The target was a maltose acetyltransferase domain-containing protein from Lactobacillus intestinalis, or possibly one domain of it, with this sequence: MDSDLEKMLAGQPHNPASPVLSQMSQLAHRLCRDYSLHTETDKVERDAILDKLFPDHKDGIHVQGPVNVDYGKFTHIGKEFFANFNFTVLDGASVTIGDNVCVGLM

The site was a largely hydrophobic stretch of strands and loops near the C-terminal end of this chain. The starting design was a 75-residue minibinder: RRQSVTYEENEDGSVTVTAILRDDDRVRRATVTSPPGAPRRRGSARITVGDLTFPAEDSVQATLALQAAARLFRS

Computed backbone of the complex, before any changes:
Amino acid sequence: MDSDLEKMLAGQPHNPASPVLSQMSQLAHRLCRDYSLHTETDKVERDAILDKLFPDHKDGIHVQGPVNVDYGKFTHIGKEFFANFNFTVLDGASVTIGDNVCVGLM
Amino acid sequence: RRQSVTYEENEDGSVTVTAILRDDDRVRRATVTSPPGAPRRRGSARITVGDLTFPAEDSVQATLALQAAARLFRS
Repeated sequence: MDSDLEKMLAGQPHNPASPVLSQMSQLAHRLCRDYSLHTETDKVERDAILDKLFPDHKDGIHVQGPVNVDYGKFTHIGKEFFANFNFTVLDGASVTIGDNVCVGLM
Repeated sequence: RRQSVTYEENEDGSVTVTAILRDDDRVRRATVTSPPGAPRRRGSARITVGDLTFPAEDSVQATLALQAAARLFRS
């Protein structure tokens, strides 16, 4: 495992520009952009993107979009999660969101 | 490691979270305030970031928890 990835997950100082962390972040940002290119009528495509962006999510996820994350992989989402516009998670530390959570200031 | 999370409602209807995390010789503090009048969807929630748990009672508190955590754990 990359040293900067190990340090990040342990809550220690690390280099976010390391090749491994940069590649993970670039993929997540691309997925976020792809998500914004689909309308809510493109449910199959949007759900597929959410599966890749947040591989550890439970059933019932809804994300209005846009969505912004550092990685996505380190965000763990419980059942029936609802996010309104501009859902943003900086998951340089592991983030666990429980069941039935709503986020959004709109 | 010691932690404190406090939510306060201000006179203008905005909500402020103050999160404090003490570990070893380091104290980290984040204060975030919502816009006034943000809709509040009630519902108990638990958000954990690293070792810090944010108990949230509505959507405003949950959103602020994510924002405060981002400030505390940014490296």

Binder R46, T48 and G50, in and just after the fourth strand, formed backbone hydrogen bonds with target G98, T96 and S94, while the binder's helix lay against target F87, L90, A93, C102 and L105. All structures and binding outcomes described here came from computation, not from experiment. Each trial introduced mutations into the parent sequence, meaning the best binder up to that point.

Trial 1 combined S34A, at a loop serine that grazed target L105, with V49I, at a fourth-strand valine resting on target V95. Predicted affinity decreased, and the parent sequence was kept. A34 packed against L105 and I49 still met V95, so the contacts did not explain the loss.

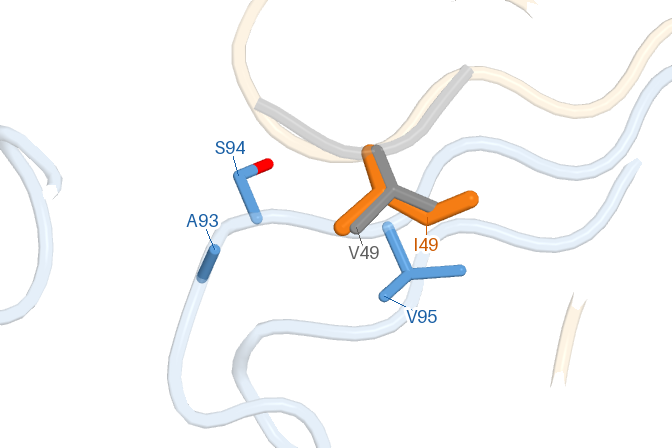
V49I beside target A93, S94 and V95, with the old side chain in gray, the new one in orange and target residues in blue. Here and below, any dashes link polar atoms that lie close in one sampled model; the discussion ignores those that don't recur across predictions.

Trial 2 introduced A38V, S44R, A70T and F73Y. In the binder's loops, A38 lay against target L105 and S44 brushed target D99; in its helix, A70 and F73 contacted target L90 and A93. Computed binding went up, and this variant became the parent sequence. All four positions kept their partners, and Y73 added a hydrogen bond to the backbone of target G11. Elsewhere, binder I47 gained packing with target I97, and binder R74 formed a salt bridge with target D70. Fuller hydrophobic coverage and the new polar contacts may have helped, but no single mutation could be credited.

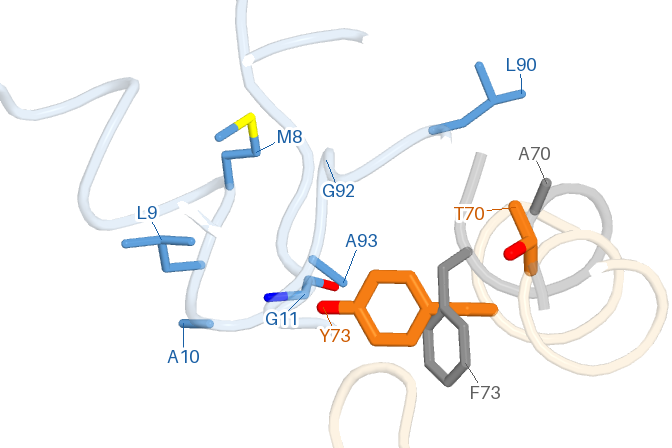
F73Y and A70T with target G11, L90 and A93.

Trial 3 paired S34T with Y73F. Binder S34 now rested on target L105, while Y73 contacted target A93 and hydrogen-bonded to G11. The predicted effect was negative, and neither mutation was retained. T34 and F73 preserved the packing, but the hydrogen bond disappeared with the tyrosine hydroxyl. Binder P35 also lost its contact with L105, although binder L66 gained contacts with target F87 and V89. Either loss might have contributed, as might the branched threonine in the loop.

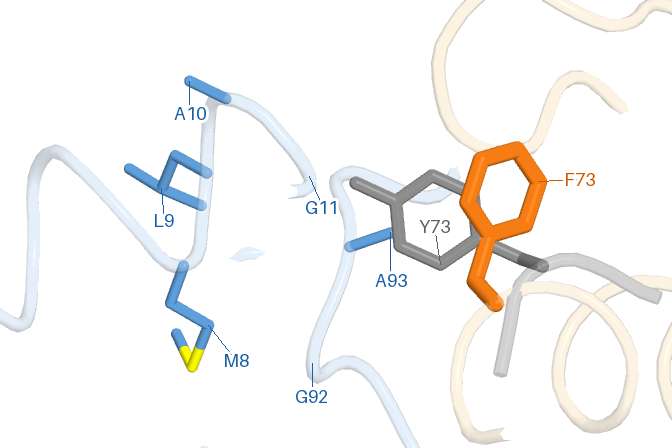
Y73F near target G11, G92 and A93.

In trial 4, the mutations were R41M, V49T, G50K and R74F. Binder R41 and V49 had packed against target C102 and V95, G50 had paired with the backbone of target S94, and R74 had supplied the salt bridge. Predicted affinity decreased sharply, and the set was discarded. The binder could no longer be placed reliably on the target. Plausible causes included a polar group against V95, a long side chain replacing glycine, and the missing charge opposite target D70.

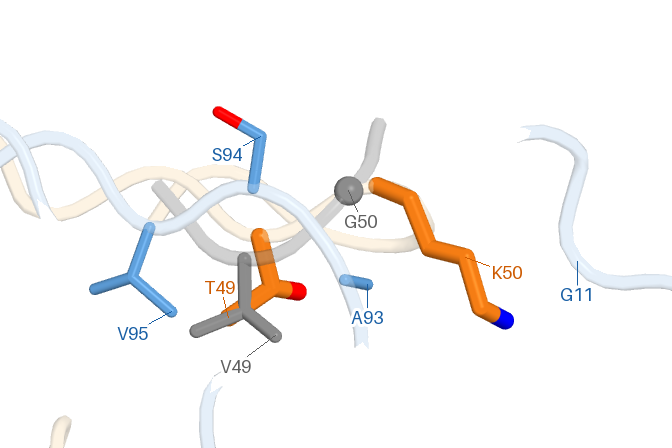
G50K and V49T alongside target A93, S94 and V95.

Trial 5 altered the helix through S59L, V60W, T63F and R74L. Binder S59 had contacted target C102, V60 had skimmed L105, T63 had packed against L105 while hydrogen-bonding to the backbone of G104, and R74 had paired with D70. The combination was predicted to destabilize the complex severely and was dropped. No dependable bound structure emerged. Three larger side chains may have crowded the target's terminal loop, and the replacements at 63 and 74 could not make the original polar contacts.

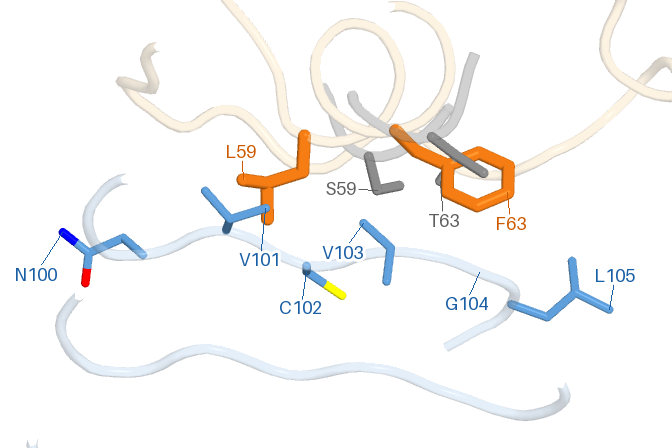
T63F and S59L with target C102, G104 and L105.

Trial 6 tested E11D, at a loop position without a consistent target contact, and A45G, at a fourth-strand alanine lying on target V101. Computed binding was essentially unchanged, so the parent sequence stood. G45 only grazed target D99 and V101, but binder I47 now packed against V101, R41 reached target F82, and R44 paired with the backbone of target N100. Binder Y73 lost its hydrogen bond to target G11. The gains may have offset the losses.

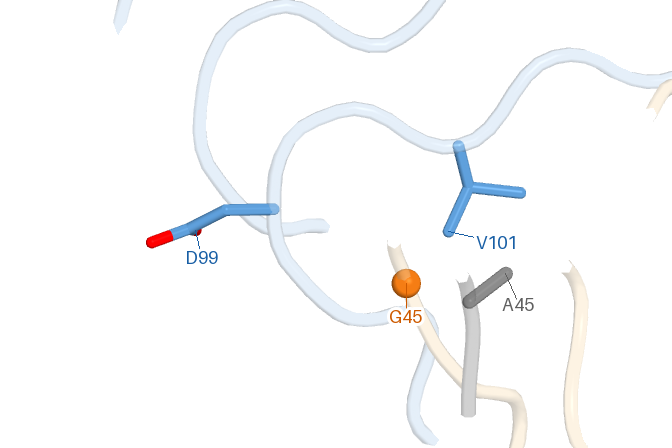
A45G next to target D99 and V101.

Trial 7 joined S34N to A62V. Binder S34 had rested on target L105, and A62, in the helix, had lightly touched target V101, C102 and V103. The predicted effect was strongly negative, and the pair was set aside. With no trustworthy binding geometry, the cause remained uncertain. The space facing position 62 may have been too shallow for valine, or asparagine may have suited the leucine contact poorly.

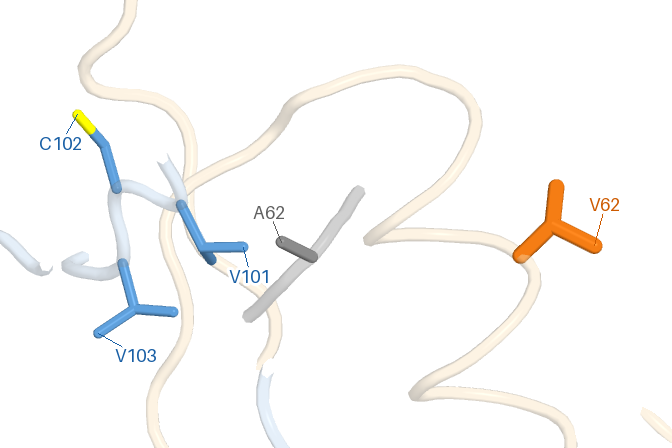
A62V overlaid on the parent pose, with target V101, C102 and V103.

Trial 8 comprised T48Q, S59F, L66W and Y73G. Binder T48 had paired with target T96, S59 had met C102, L66 had loosely bordered F87, T88, V89 and V95, and Y73 had engaged A93 and G11. Computed binding went down steeply, leaving the parent sequence in place. The variant had no well-defined position on the target. Two new aromatic rings may have overfilled the space beneath the helix, while glycine removed the ring covering A93 and probably weakened the helix itself.

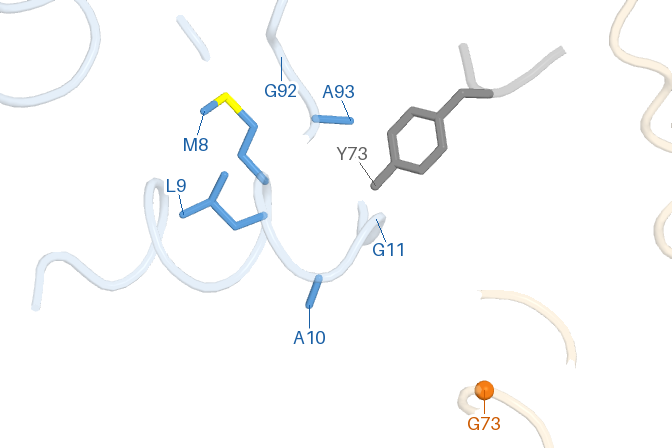
Y73G superimposed on the parent pose, near target G11, G92 and A93.

For trial 9, E11D was combined with I20T in the binder's second strand. Neither original residue had a persistent contact with the target. Predicted affinity stayed about level, and the mutations were not carried forward. Their replacements also stayed out of the interface, which probably explained the tolerance.

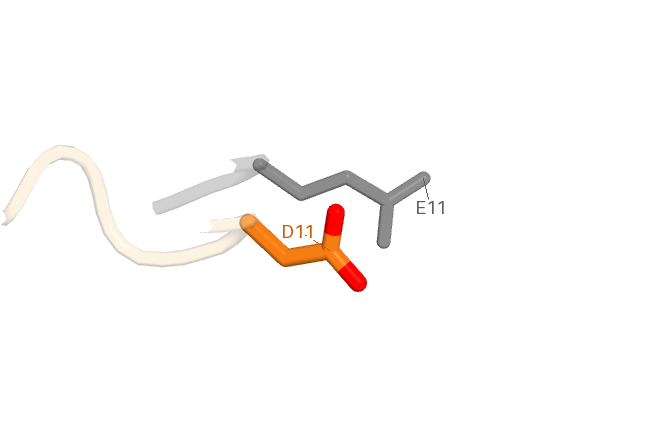
E11D, with no target residue close enough to be drawn.

Trial 10 brought together A45G, I47F, G50Y and V60L. Binder A45 and I47 had lain against target V101 and I97, G50 had hydrogen-bonded to S94, and V60 had brushed L105. A large decrease in predicted affinity followed, and the variant was rejected. Its placement was too uncertain to assign contacts. Because A45G had been tolerated in trial 6, the three enlargements were likelier causes, perhaps because aromatic bulk kept the paired backbones apart.

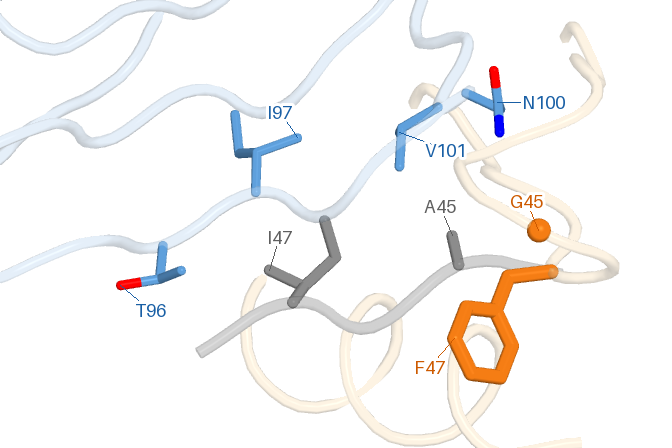
I47F and A45G laid onto the parent pose, beside target T96, I97, N100 and V101.

Trial 11 carried V38M, A62Y, T63Y and Y73V. Binder V38 and T63 had both contacted target L105, with T63 also bonding to G104; A62 had grazed target V101 to V103, and Y73 had met A93 and G11. These mutations were predicted to destabilize the complex greatly and were not kept. No reliable arrangement of the two chains was found. Adjacent tyrosines could have pushed the helix away from the target, although the other two changes may also have mattered.

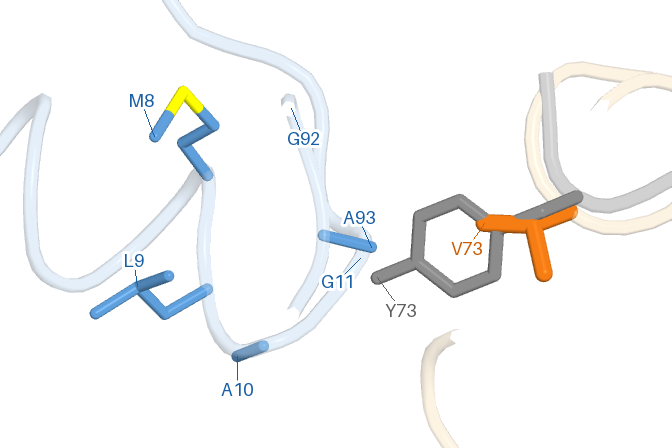
Y73V with target G11, G92 and A93.

Trial 12 made V49P and L66E. Binder V49 had packed against target V95, and L66 had sat at the edge of target F87, T88, V89 and V95. Computed binding went far down, and the parent sequence remained. The binding mode was unresolved, but chemistry suggested two reasons. Proline lacks an amide hydrogen and tends to distort strands, and glutamate would have placed a charge beside a mostly nonpolar patch.

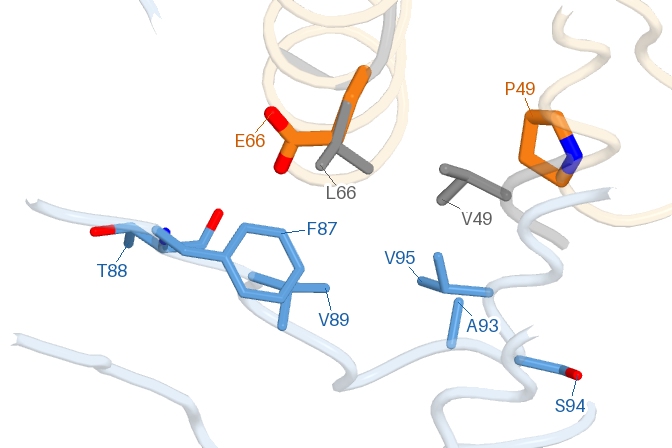
V49P and L66E overlaid on the parent pose, with target F87, V89 and V95.

In trial 13, G50T accompanied T63W. Both original residues had hydrogen-bonded to the target backbone, G50 at S94 and T63 at G104, and T63 had also contacted target L105. The predicted effect was large and negative, so both mutations were discarded. No convincing complex was obtained. Position 50 may require a backbone shape that glycine adopts most easily, and tryptophan probably could not fit where threonine had.

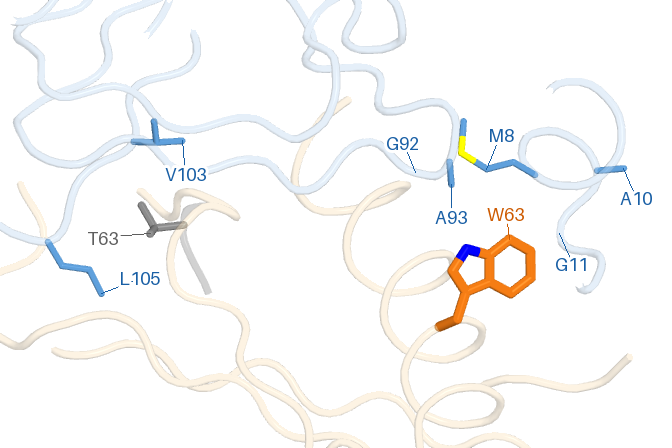
T63W with target residues including V103 and L105.

Trial 14 introduced P55T, in the fifth strand, and S75Q, at the binder's C-terminus. Neither position touched the target consistently in the parent sequence. Predicted affinity increased greatly, and the variant became the new parent sequence. T55 and Q75 made no steady target contacts either. Binder L64 gained packing with target L105, whereas P35 lost its packing with L105, I47 lost that with target I97, and Y73 lost its hydrogen bond to target G11. These shifts did not readily explain so large a gain. Replacing a strand proline may have improved the binder's fold, but its effect was not separated from that of S75Q.

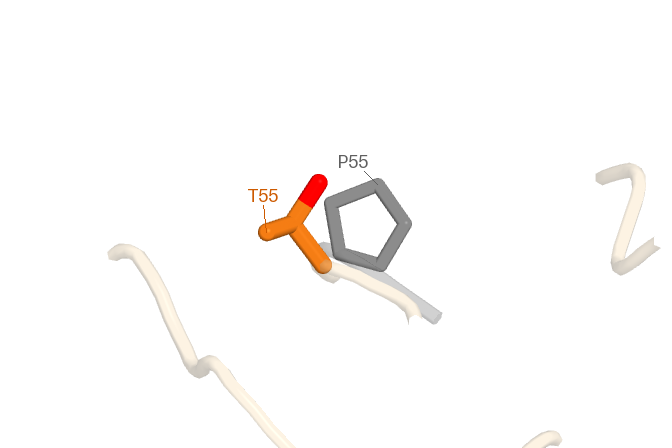
P55T, with no target residue near enough to be shown.

Trial 15 placed A62M and L66K in the helix. Binder A62 had made glancing contact with target C102 and V103, and L66 with target F87, V89 and V95. The pair was predicted to destabilize the complex markedly and was not adopted. The binder's position could not be established. As in earlier trials, added bulk at 62 or a charge at 66 may have been incompatible with this close, hydrophobic surface.

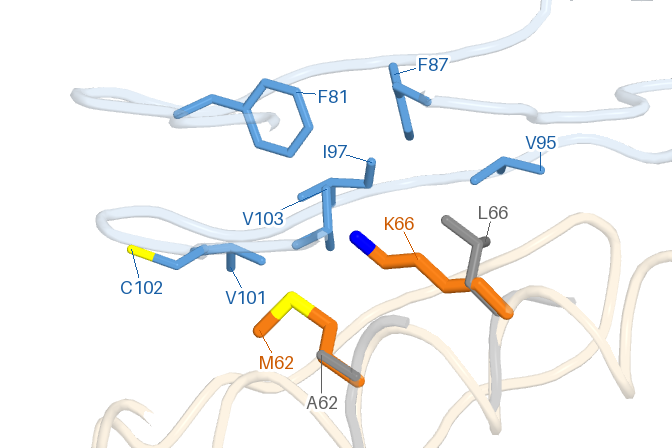
L66K and A62M superimposed on the parent pose, with target F87, V95, C102 and V103.

Trial 16 combined P35M, P39V, T48K and G50V. Of the binder's loop prolines, P35 had grazed target L105 and P39 had lacked a steady partner; T48 and G50 had paired with target T96 and S94. Computed binding went down sharply, and the parent sequence was retained. No new contacts could be assigned with confidence. Valine at 50 may have disturbed the end of the strand pairing, and removing two prolines may have loosened the loop.

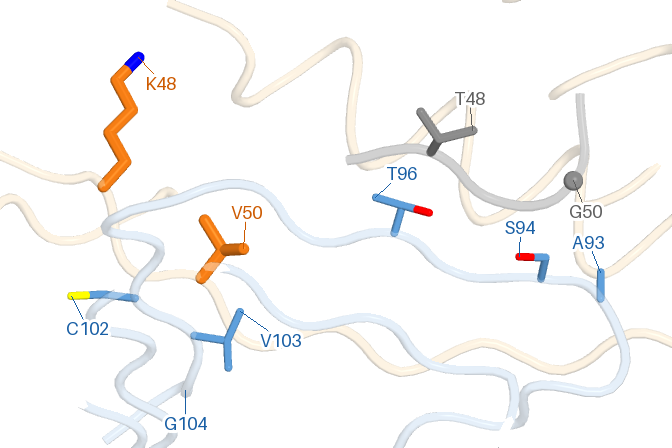
G50V and T48K laid onto the parent pose, with target A93, S94 and T96.

The best design overall came from trial 14 and carried A38V, S44R, P55T, A70T, F73Y and S75Q. Its predicted affinity was far above that of the starting design, and its interface was modelled with confidence. Its sequence was: RRQSVTYEENEDGSVTVTAILRDDDRVRRATVTSPPGVPRRRGRARITVGDLTFTAEDSVQATLALQAATRLYRQ

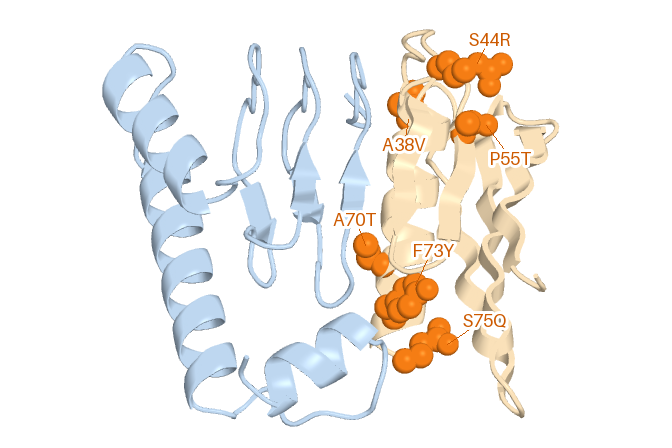
The whole final complex, with the target in pale blue, the binder in pale orange and side chains that differ from the start as orange spheres.

Overall, the predictions favored a binder that paired its backbone at 46, 48 and 50 with target G98, T96 and S94, with compact nonpolar residues at 45 and 49 covering target V101 and V95. They also favored aliphatic side chains at binder 38, 60 and 64 around target L105, small residues at 59 and 62 near target C102, and a threonine at 63 that both packed and hydrogen-bonded. Farther along the helix, binder T70 covered target L90, an aromatic ring at 73 covered target A93, and R74 contacted L90 while pairing with target D70. The hydrogen bond from binder Y73 was dispensable, and positions outside the interface were worth varying.

The predictions disfavored variants that replaced binder G50, enlarged 59, 62 or 63, put a charge or tryptophan at 66, or put proline in the pairing strand. Because these mutations always came with others, the individual preferences remained inferences. Together they pointed to an undisturbed strand and a closely fitting helix, without added bulk or charge against the target's hydrophobic face.